The target is a YCII-related domain-containing protein from Actinoplanes auranticolor: MKFMLLIYSSTEAGDARSWPEQDQRSKGRAALVEELFDSGEYVDGNMLASLDRSRTVQVDARSATDGPYLEAEGYLAGYDVVDCENLHRAEAIAARLSDATSCVVEIRPIMHFGSDLVTGV

The starting design is a 93-residue minibinder: PPGETPEEREEREEREEERKERRDEWLPRYFAADLLQWLKRYLKAHPEEAEALRKNPLIVKEGLQKIKVFLAERGVDGDLSAVEAQIEAIIAQ

A model of the two together, with the target as the first chain:
């Protein structure tokens, strides 16, 4: 089952930590992802560009607008996609990710069409 | 593995190799993105330090060197020259 792990941070200014603190968090996330590669549970993931580089486009608008669609107390800083047995396993992974990054992790199950082989794999 | 056919072994070994290749691609990309994002955020929060970094970019060079060591310890051959050029461009602004 695939799950998107959405990594939310407080503010970009709050993320302007000293390099030693940033390095420790980065190594923590990398170690977790390395374990997930070894277990075959890692699909993909990345850090997102700065929030001020975001654009929003709506059907009724003639052009994109600057900034994110939703205002939030924090911002979406990155994501990971995992393929694991169930939601309980995804929650265990997300807890470790949250601990390693000091971020809030939202788990979004990725839709698939049943247990049949619809995807052509 | 007991009961594994030669064909099953070949398939397992291919999957293991694909995972290693994806990890080896992911690690340099992750650390490169992380360093660049940190630098942009740090300079945005501390604009008074931009001039000092242009004159003496030691902290950034040390960060890059630690990434190179981390990758080398894992046997990952990552070329970070493009990241170095982007760092220099950010500092020069």
């Amino acid at each position: 089952m695939k799950f998107m792990l959405l990594i939310y941070s407080s503010t970009e200014a709050g993320d302007a930590r000293s390099w030693p603190e940033q390095d420790q968090r980065s190594k923590g996330r990398a170690a977790l992802v390395e374990e997930l590669f070894d277990s075959g549970e890692y699909v993909d993931g990345n850090m997102l560009a700065s929030l001020d580089r975001s654009r929003t486009v709506q059907v009724d608008a003639r052009s994109a607008t600057d900034g994110p669609y939703l205002e939030a107390e924090g911002y979406l800083a990155g994501y990971d996609v995992v393929d694991c047995e169930n939601l309980h396993r995804a929650e265990a992974i997300a807890a470790r990710l949250s601990d390693a990054t000091s971020c809030v992790v939202e788990i979004r199950p990725i839709m698939h069409f049943g247990s049949d082989l619809v995807t052509g794999v | 593995p007991p009961g594994e056919t030669p064909e099953e072994r070949e398939e397992r070994e291919e999957r293991e190799e694909e995972r290693k290749e994806r990890r080896d691609e992911w690690l340099p990309r992750y650390f490169a993105a992380d360093l660049l994002q940190w630098l942009k955020r740090y300079l945005k929060a501390h604009p008074e330090e931009a001039e000092a970094l242009r004159k003496n970019p030691l902290i950034v060079k040390e960060g890059l060197q630690k990434i190179k060591v981390f990758l080398a310890e894992r046997g990952v051959d990552g070329d970070l020259s493009a990241v170095e050029a982007q760092i220099e461009a950010i500092i020069a602004q």

The site centers on a helical stretch of the target running from Trp19 to Phe37, along with the neighboring loop and strand from Tyr42 to Leu48. It mixes nonpolar side chains with charged ones and exposed backbone. The binder meets it mainly with its first helix, helped by its third.

Every structure and outcome here comes from prediction, and nothing has been measured. Each variant mutates the best binder so far, called the template, and is compared with it.

## Val60Phe

Val60, in the binder's third helix, has no steady contact with the target. Predicted binding by the Val60Phe variant trails the template's. The phenylalanine makes no steady contact either, while binder Arg19 and Trp26 lose hydrogen bonds to the target's backbone. The larger ring may disturb the binder's own packing.

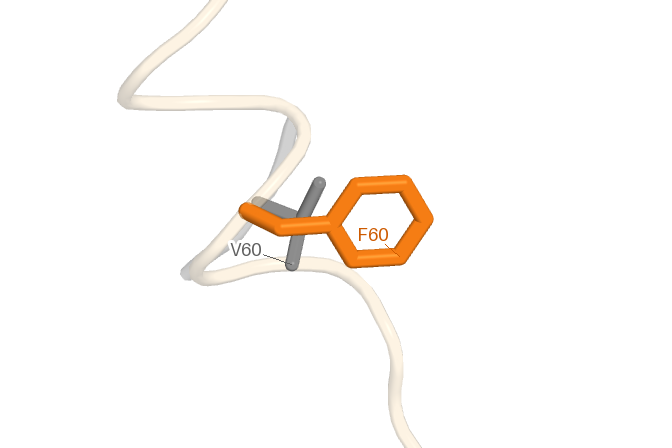
Val60Phe, with the old side chain in gray and the new in orange; target residues, blue in these close-ups, are too distant to appear. The close-ups each come from a single predicted structure, whose polar contacts are dashed; the text goes by what most predictions agree on, which may be fewer bonds.

## Trp38Ser/Lys66Asn

Binder Trp38 packs against target Trp19 and Gln22 and hydrogen-bonds to the backbone of Arg17, while binder Lys66 only grazes target Trp19 and Asp23. For Trp38Ser/Lys66Asn, the prediction is weakened binding. Ser38 keeps only the Trp19 contact, and Asn66 hydrogen-bonds to target Asp23 and touches Lys27. Losing the large ring is a plausible cost, though the pair cannot be separated.

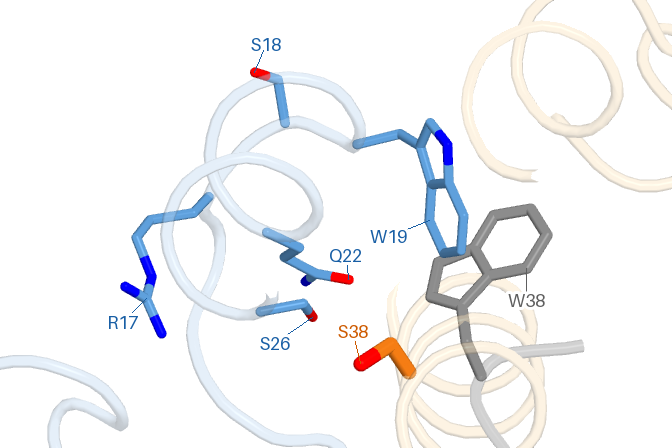
Trp38Ser beside target Arg17, Trp19 and Gln22.

## Arg19Tyr

Binder Arg19 hydrogen-bonds to the backbone of target Phe37 and rests against Gly40. Were the binder to take on Arg19Tyr, the predicted result would be a loss of binding. Tyrosine keeps the Gly40 contact but drops the hydrogen bond, perhaps because its rigid ring cannot place a donor where flexible arginine can.

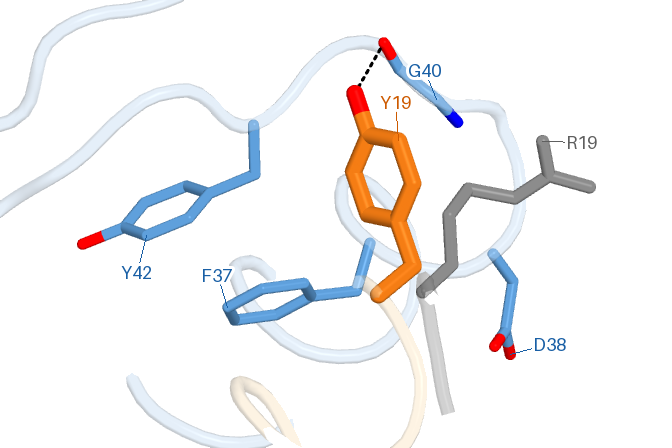
Arg19Tyr near target Phe37 and Gly40.

## Phe31Leu/Arg74His

Binder Phe31 lies across target Ser26, Lys27 and Ala30, and binder Arg74 forms a salt bridge with target Glu34. With Phe31Leu/Arg74His, what follows in the model is impaired binding. Leu31 reaches only Ala30, and His74 touches target Lys27 with no salt bridge. Either the reduced packing or the lost charge pair could be responsible.

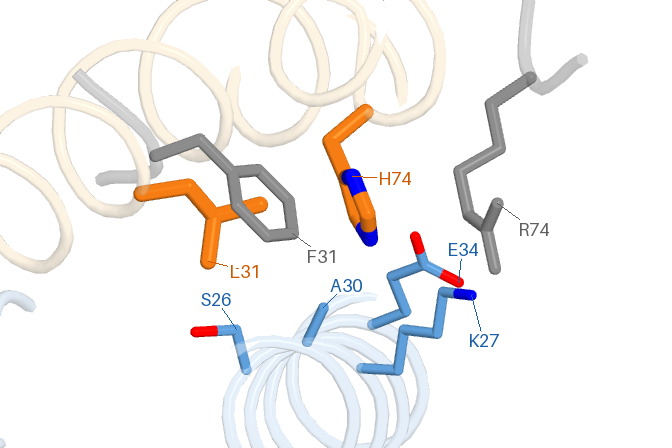
Phe31Leu/Arg74His with target Ser26, Lys27, Ala30 and Glu34.

## Arg19Lys/Arg22Ile

Binder Arg19 contacts target Phe37 and Gly40. One turn along, binder Arg22 leans on Phe37 and hydrogen-bonds to the backbone of target Tyr42 and Val43. Arg19Lys/Arg22Ile appears highly unfavorable to predicted binding. The model finds no reliable arrangement for the complex, so new contacts cannot be read, and this variant alone cannot apportion the blame.

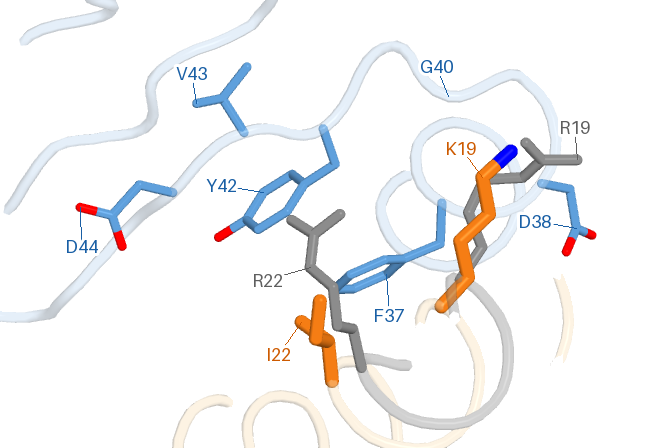
Arg19Lys/Arg22Ile near target Phe37, Gly40, Tyr42 and Val43.

## Arg29Tyr

Arg29, in the binder's first helix, just brushes target Gly45 and Asn46. One would expect the Arg29Tyr variant to bind more weakly than the template. Tyrosine does settle against Asn46, so the local contacts do not explain the result. Removing a positive charge near target Asp44 is one possible cost.

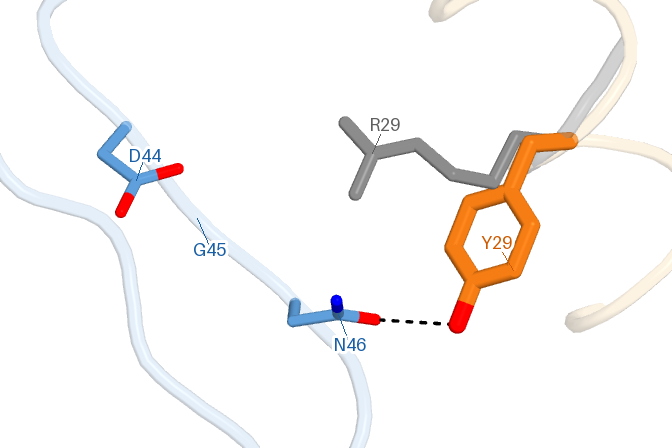
Arg29Tyr beside target Asp44, Gly45 and Asn46.

## Lys40Phe

Binder Lys40 sits close to the like charge of target Arg53. Predicted binding by the Lys40Phe variant resembles the template's, and the template stays. The charge is gone, but the ring finds no steady partner and contacts shift around binder Trp26. Any repulsion was probably mild, or its relief is offset.

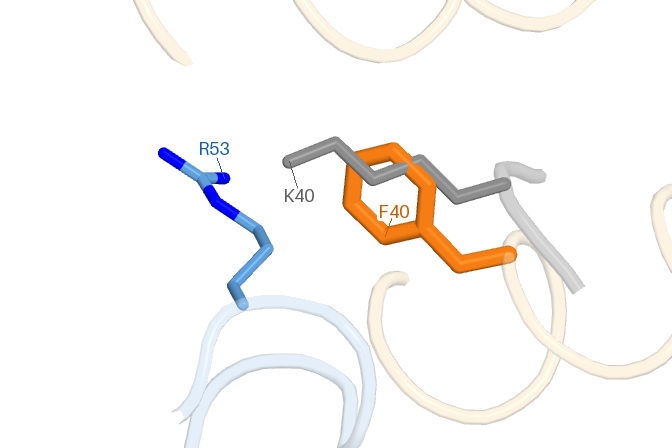
Lys40Phe near target Arg53.

## Phe31Ile/Phe70Glu

Binder Phe31 covers target Ser26, Lys27 and Ala30, and Phe70 in the third helix also packs against that lysine. For Phe31Ile/Phe70Glu, the computed call is weaker binding. Glu70 gains a salt bridge with Lys27, but Ile31 retains only Ala30, as leucine did. That suggests position 31 needs a broad ring, although neither replacement is tested alone.

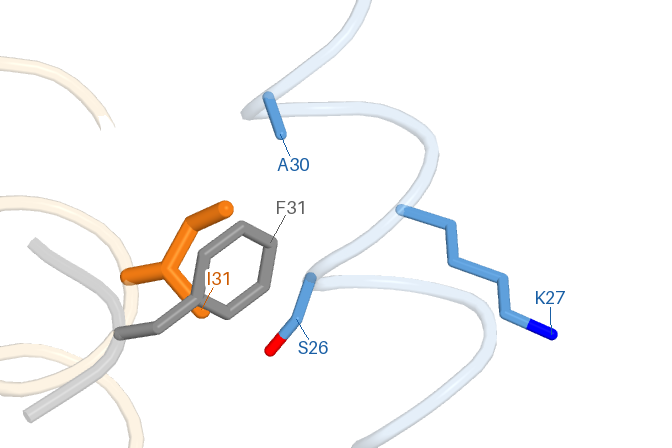
Phe31Ile facing target Ser26, Lys27 and Ala30.

## Trp38Asp

Binder Trp38 contacts target Arg17, Trp19 and Gln22. Were it to become aspartate, the predicted result would be a large loss of binding. No trustworthy pose emerges. A short, charged side chain can neither cover the target's tryptophan nor donate the backbone hydrogen bond, and the earlier serine variant is consistent with a need for bulk here.

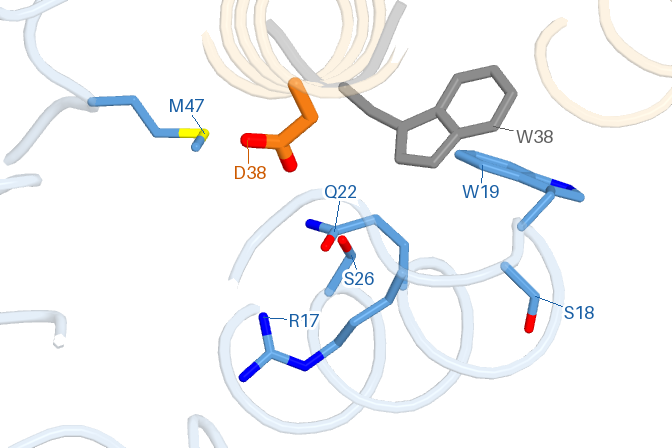
Trp38Asp laid onto the template's pose, near target Arg17, Trp19 and Gln22.

## Arg22Gln/Arg74Tyr

Binder Arg22 meets target Phe37 and the backbone of Tyr42 and Val43, while binder Arg74 pairs with target Glu34. After Arg22Gln/Arg74Tyr, predicted binding is severely impaired. The binder's placement becomes uncertain. Glutamine is shorter than arginine and tyrosine cannot form the salt bridge, so both mutations are suspects.

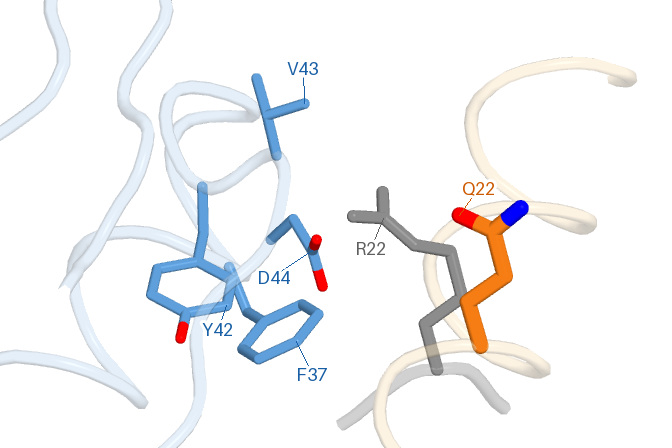
Arg22Gln near target Phe37, Tyr42 and Val43.

## Arg22Ile

Here Arg22Ile comes alone, replacing the binder side chain that touches target Phe37 and bonds to the backbone of Tyr42 and Val43. It seems very unfavorable to modelled binding. Again no dependable pose appears, so this mutation suffices for a large loss without Arg19Lys. Isoleucine offers nonpolar surface, but its side chain cannot donate hydrogen bonds.

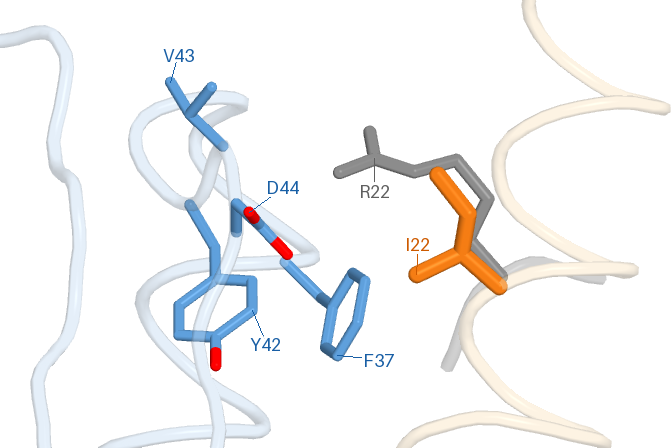
Arg22Ile beside target Phe37, Tyr42 and Val43.

## Arg22Val

Valine now replaces binder Arg22 at target Phe37, Tyr42 and Val43. One would expect the Arg22Val variant to bind less tightly than the template. The predicted drop is smaller than with isoleucine, for no evident reason, and the pose is still unresolved. Valine likewise lacks arginine's reach and donors.

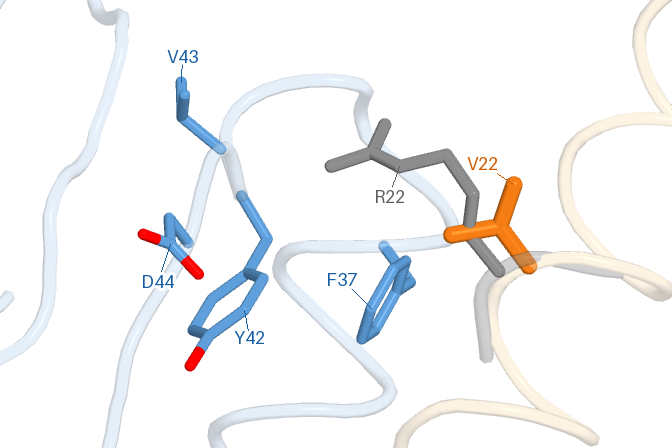
Arg22Val with target Phe37, Tyr42 and Val43.

## Arg22Asn/Arg29Leu

Binder Arg22 bonds to the target's backbone at Tyr42 and Val43, whereas binder Arg29 only skims target Gly45 and Asn46. Predicted binding by the Arg22Asn/Arg29Leu variant falls far behind the template's. The model cannot place it with confidence. Asparagine has a donor but is probably too short, though Leu29 may contribute to the loss.

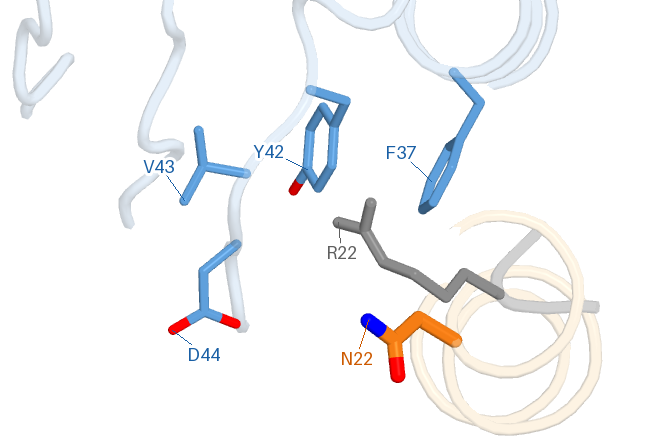
Arg22Asn facing target Phe37, Tyr42 and Val43.

## Arg23Leu/Arg74Tyr

Binder Arg23 and Arg74 both form salt bridges with target Glu34, and Arg23 also packs against it and Phe37. For Arg23Leu/Arg74Tyr, the prediction is reduced binding. There is no reliable pose to inspect. Neither new side chain is positive, so Glu34 presumably loses its charge partners, but each mutation's share is unknown.

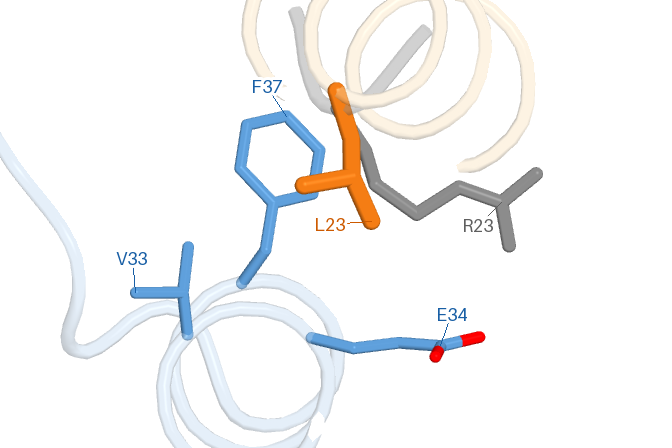
Arg23Leu near target Val33, Glu34 and Phe37.

## Asp34Ser

Binder Asp34 hydrogen-bonds to target Gln22 and Ser26 and touches Met47. Were the binder to take on Asp34Ser, the predicted result would be improved binding, so this variant becomes the template. Serine keeps just the bond to Ser26. Fewer contacts can be an acceptable trade: a carboxylate is costly to strip of water, and a small neutral hydroxyl may fit this uncharged patch more cheaply.

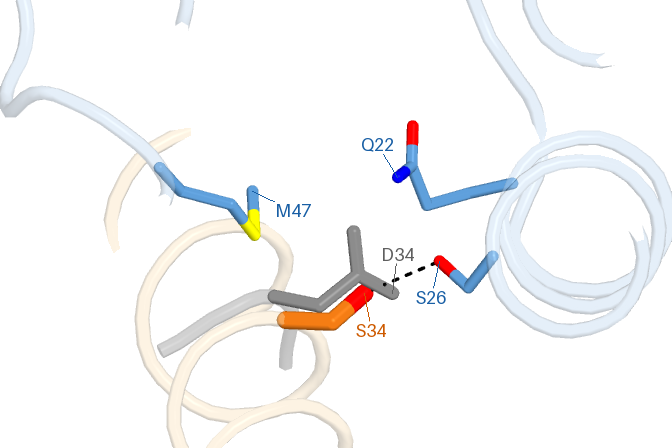
Asp34Ser among target Gln22, Ser26 and Met47.

## Tyr30His/Ala33Thr

Binder Tyr30 hydrogen-bonds to the backbone of target Ser26 and, in the starting design, packs against Ser26, Arg29, Ala30 and Met47. Binder Ala33 lightly touches Met47. With Tyr30His/Ala33Thr, predicted binding is enhanced, and both mutations join the template.

His30 keeps the backbone bond, adds one to the side chain of Ser26, and still packs against target Ser26 and Arg29. Thr33 has no steady contact, while the binder's own Arg29 gains hydrogen bonds to target Gly45 and Asn46. The smaller ring may let the helix settle better, but neither mutation can be credited alone.

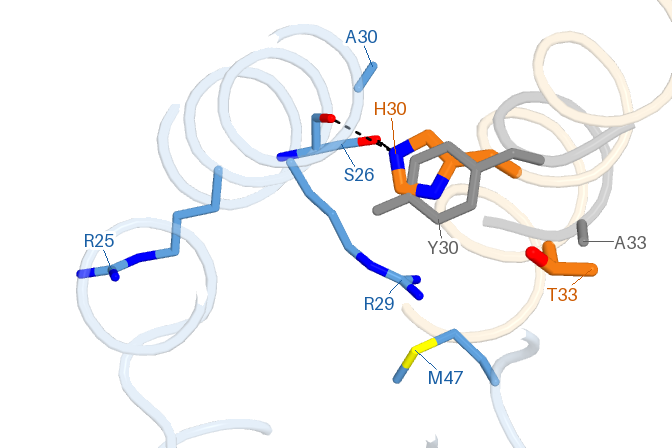
Tyr30His/Ala33Thr near target Ser26, Arg29, Ala30 and Met47.

## Phe70Arg

Binder Phe70 rests against target Lys27. Phe70Arg seems favorable to predicted binding and is carried into the template. Arginine preserves that packing and adds a salt bridge with target Asp23, which apparently outweighs the like charge of Lys27. The earlier glutamate here paired with Lys27 instead, but its effect was entangled with Phe31Ile.

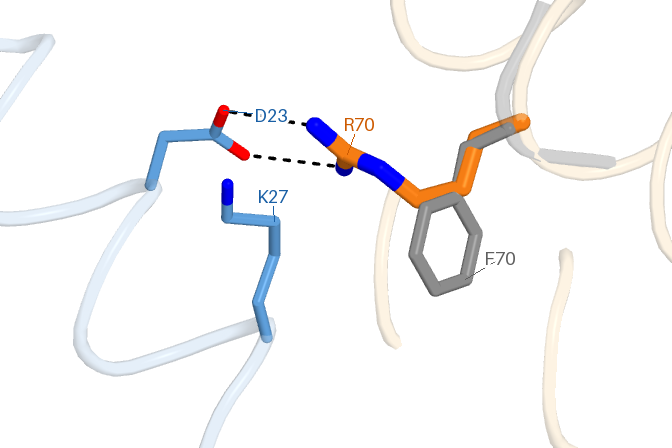
Phe70Arg with target Asp23 and Lys27.

## Gln37Ser

Binder Gln37 hydrogen-bonds to the backbone of target Leu48. One would expect the Gln37Ser variant to bind about as tightly as the template, which is retained. Serine loses the bond and only grazes target Met47, while binder Arg29 regains a bond to the backbone of target Gly45. The glutamine's bond may be worth little, or its loss may be compensated.

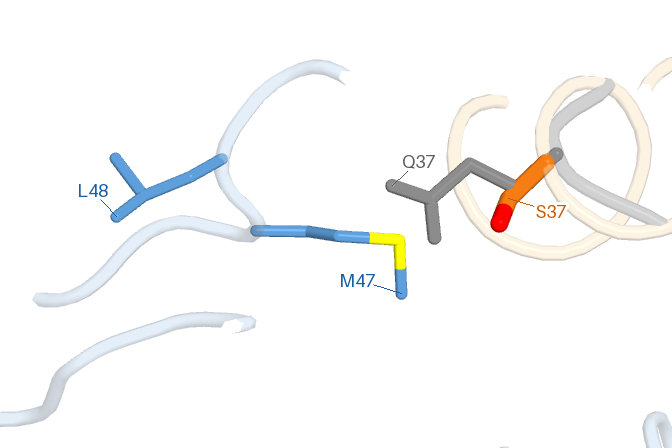
Gln37Ser near target Met47 and Leu48.

## What the target wants

The best design carries Tyr30His/Ala33Thr/Asp34Ser/Phe70Arg. It is predicted to bind far better than the starting design, with a confidently modelled interface.

Its sequence is: PPGETPEEREEREEREEERKERRDEWLPRHFATSLLQWLKRYLKAHPEEAEALRKNPLIVKEGLQKIKVRLAERGVDGDLSAVEAQIEAIIAQ

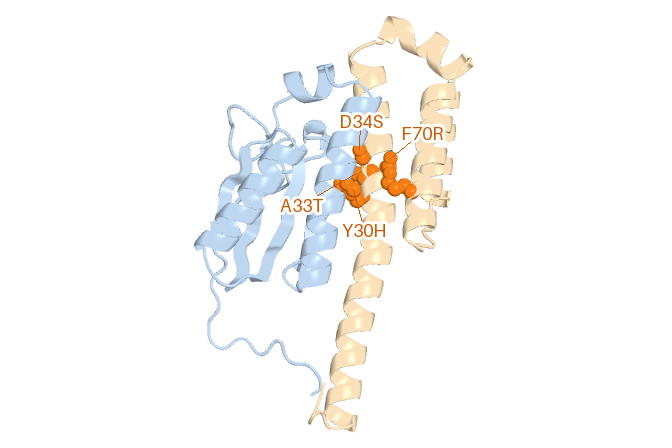
The final complex, with the target in pale blue, the binder in pale orange and the side chains that differ from the start as orange spheres.

The predictions favor a first helix anchored at two well-separated points. Binder Arg22 lies against target Phe37 and reaches the backbone of Tyr42 and Val43, and every variant lacking it loses a reliable pose. Binder Trp38 supplies a large aromatic surface for target Trp19 and Gln22.

Between them, binder Trp26, never mutated, packs among target Arg29, Ala30, Val33, Phe37 and Tyr42, and binder Phe31 spans target Ser26, Lys27 and Ala30. Near target Gln22 and Ser26, the predictions prefer neutral polar groups: serine at binder position 34, and histidine at 30, tested only together with Thr33.

Around this core, they favor arginines facing the target's acids. Binder Arg23 and Arg74 pair with Glu34, binder Arg70 with Asp23, and binder Arg29 with Asp44. Arginine also fares better than tyrosine at binder position 19, although it makes no steady contact in the final model.

The changes to avoid, by these predictions, are replacing binder Arg22, putting a small acid at 38, and probably shrinking Phe31 or stripping target Glu34 of its partners. New aromatic rings at binder positions 19, 29, 40 and 60 bring no predicted gain, while positions 37 and 40 tolerate the substitutions tried.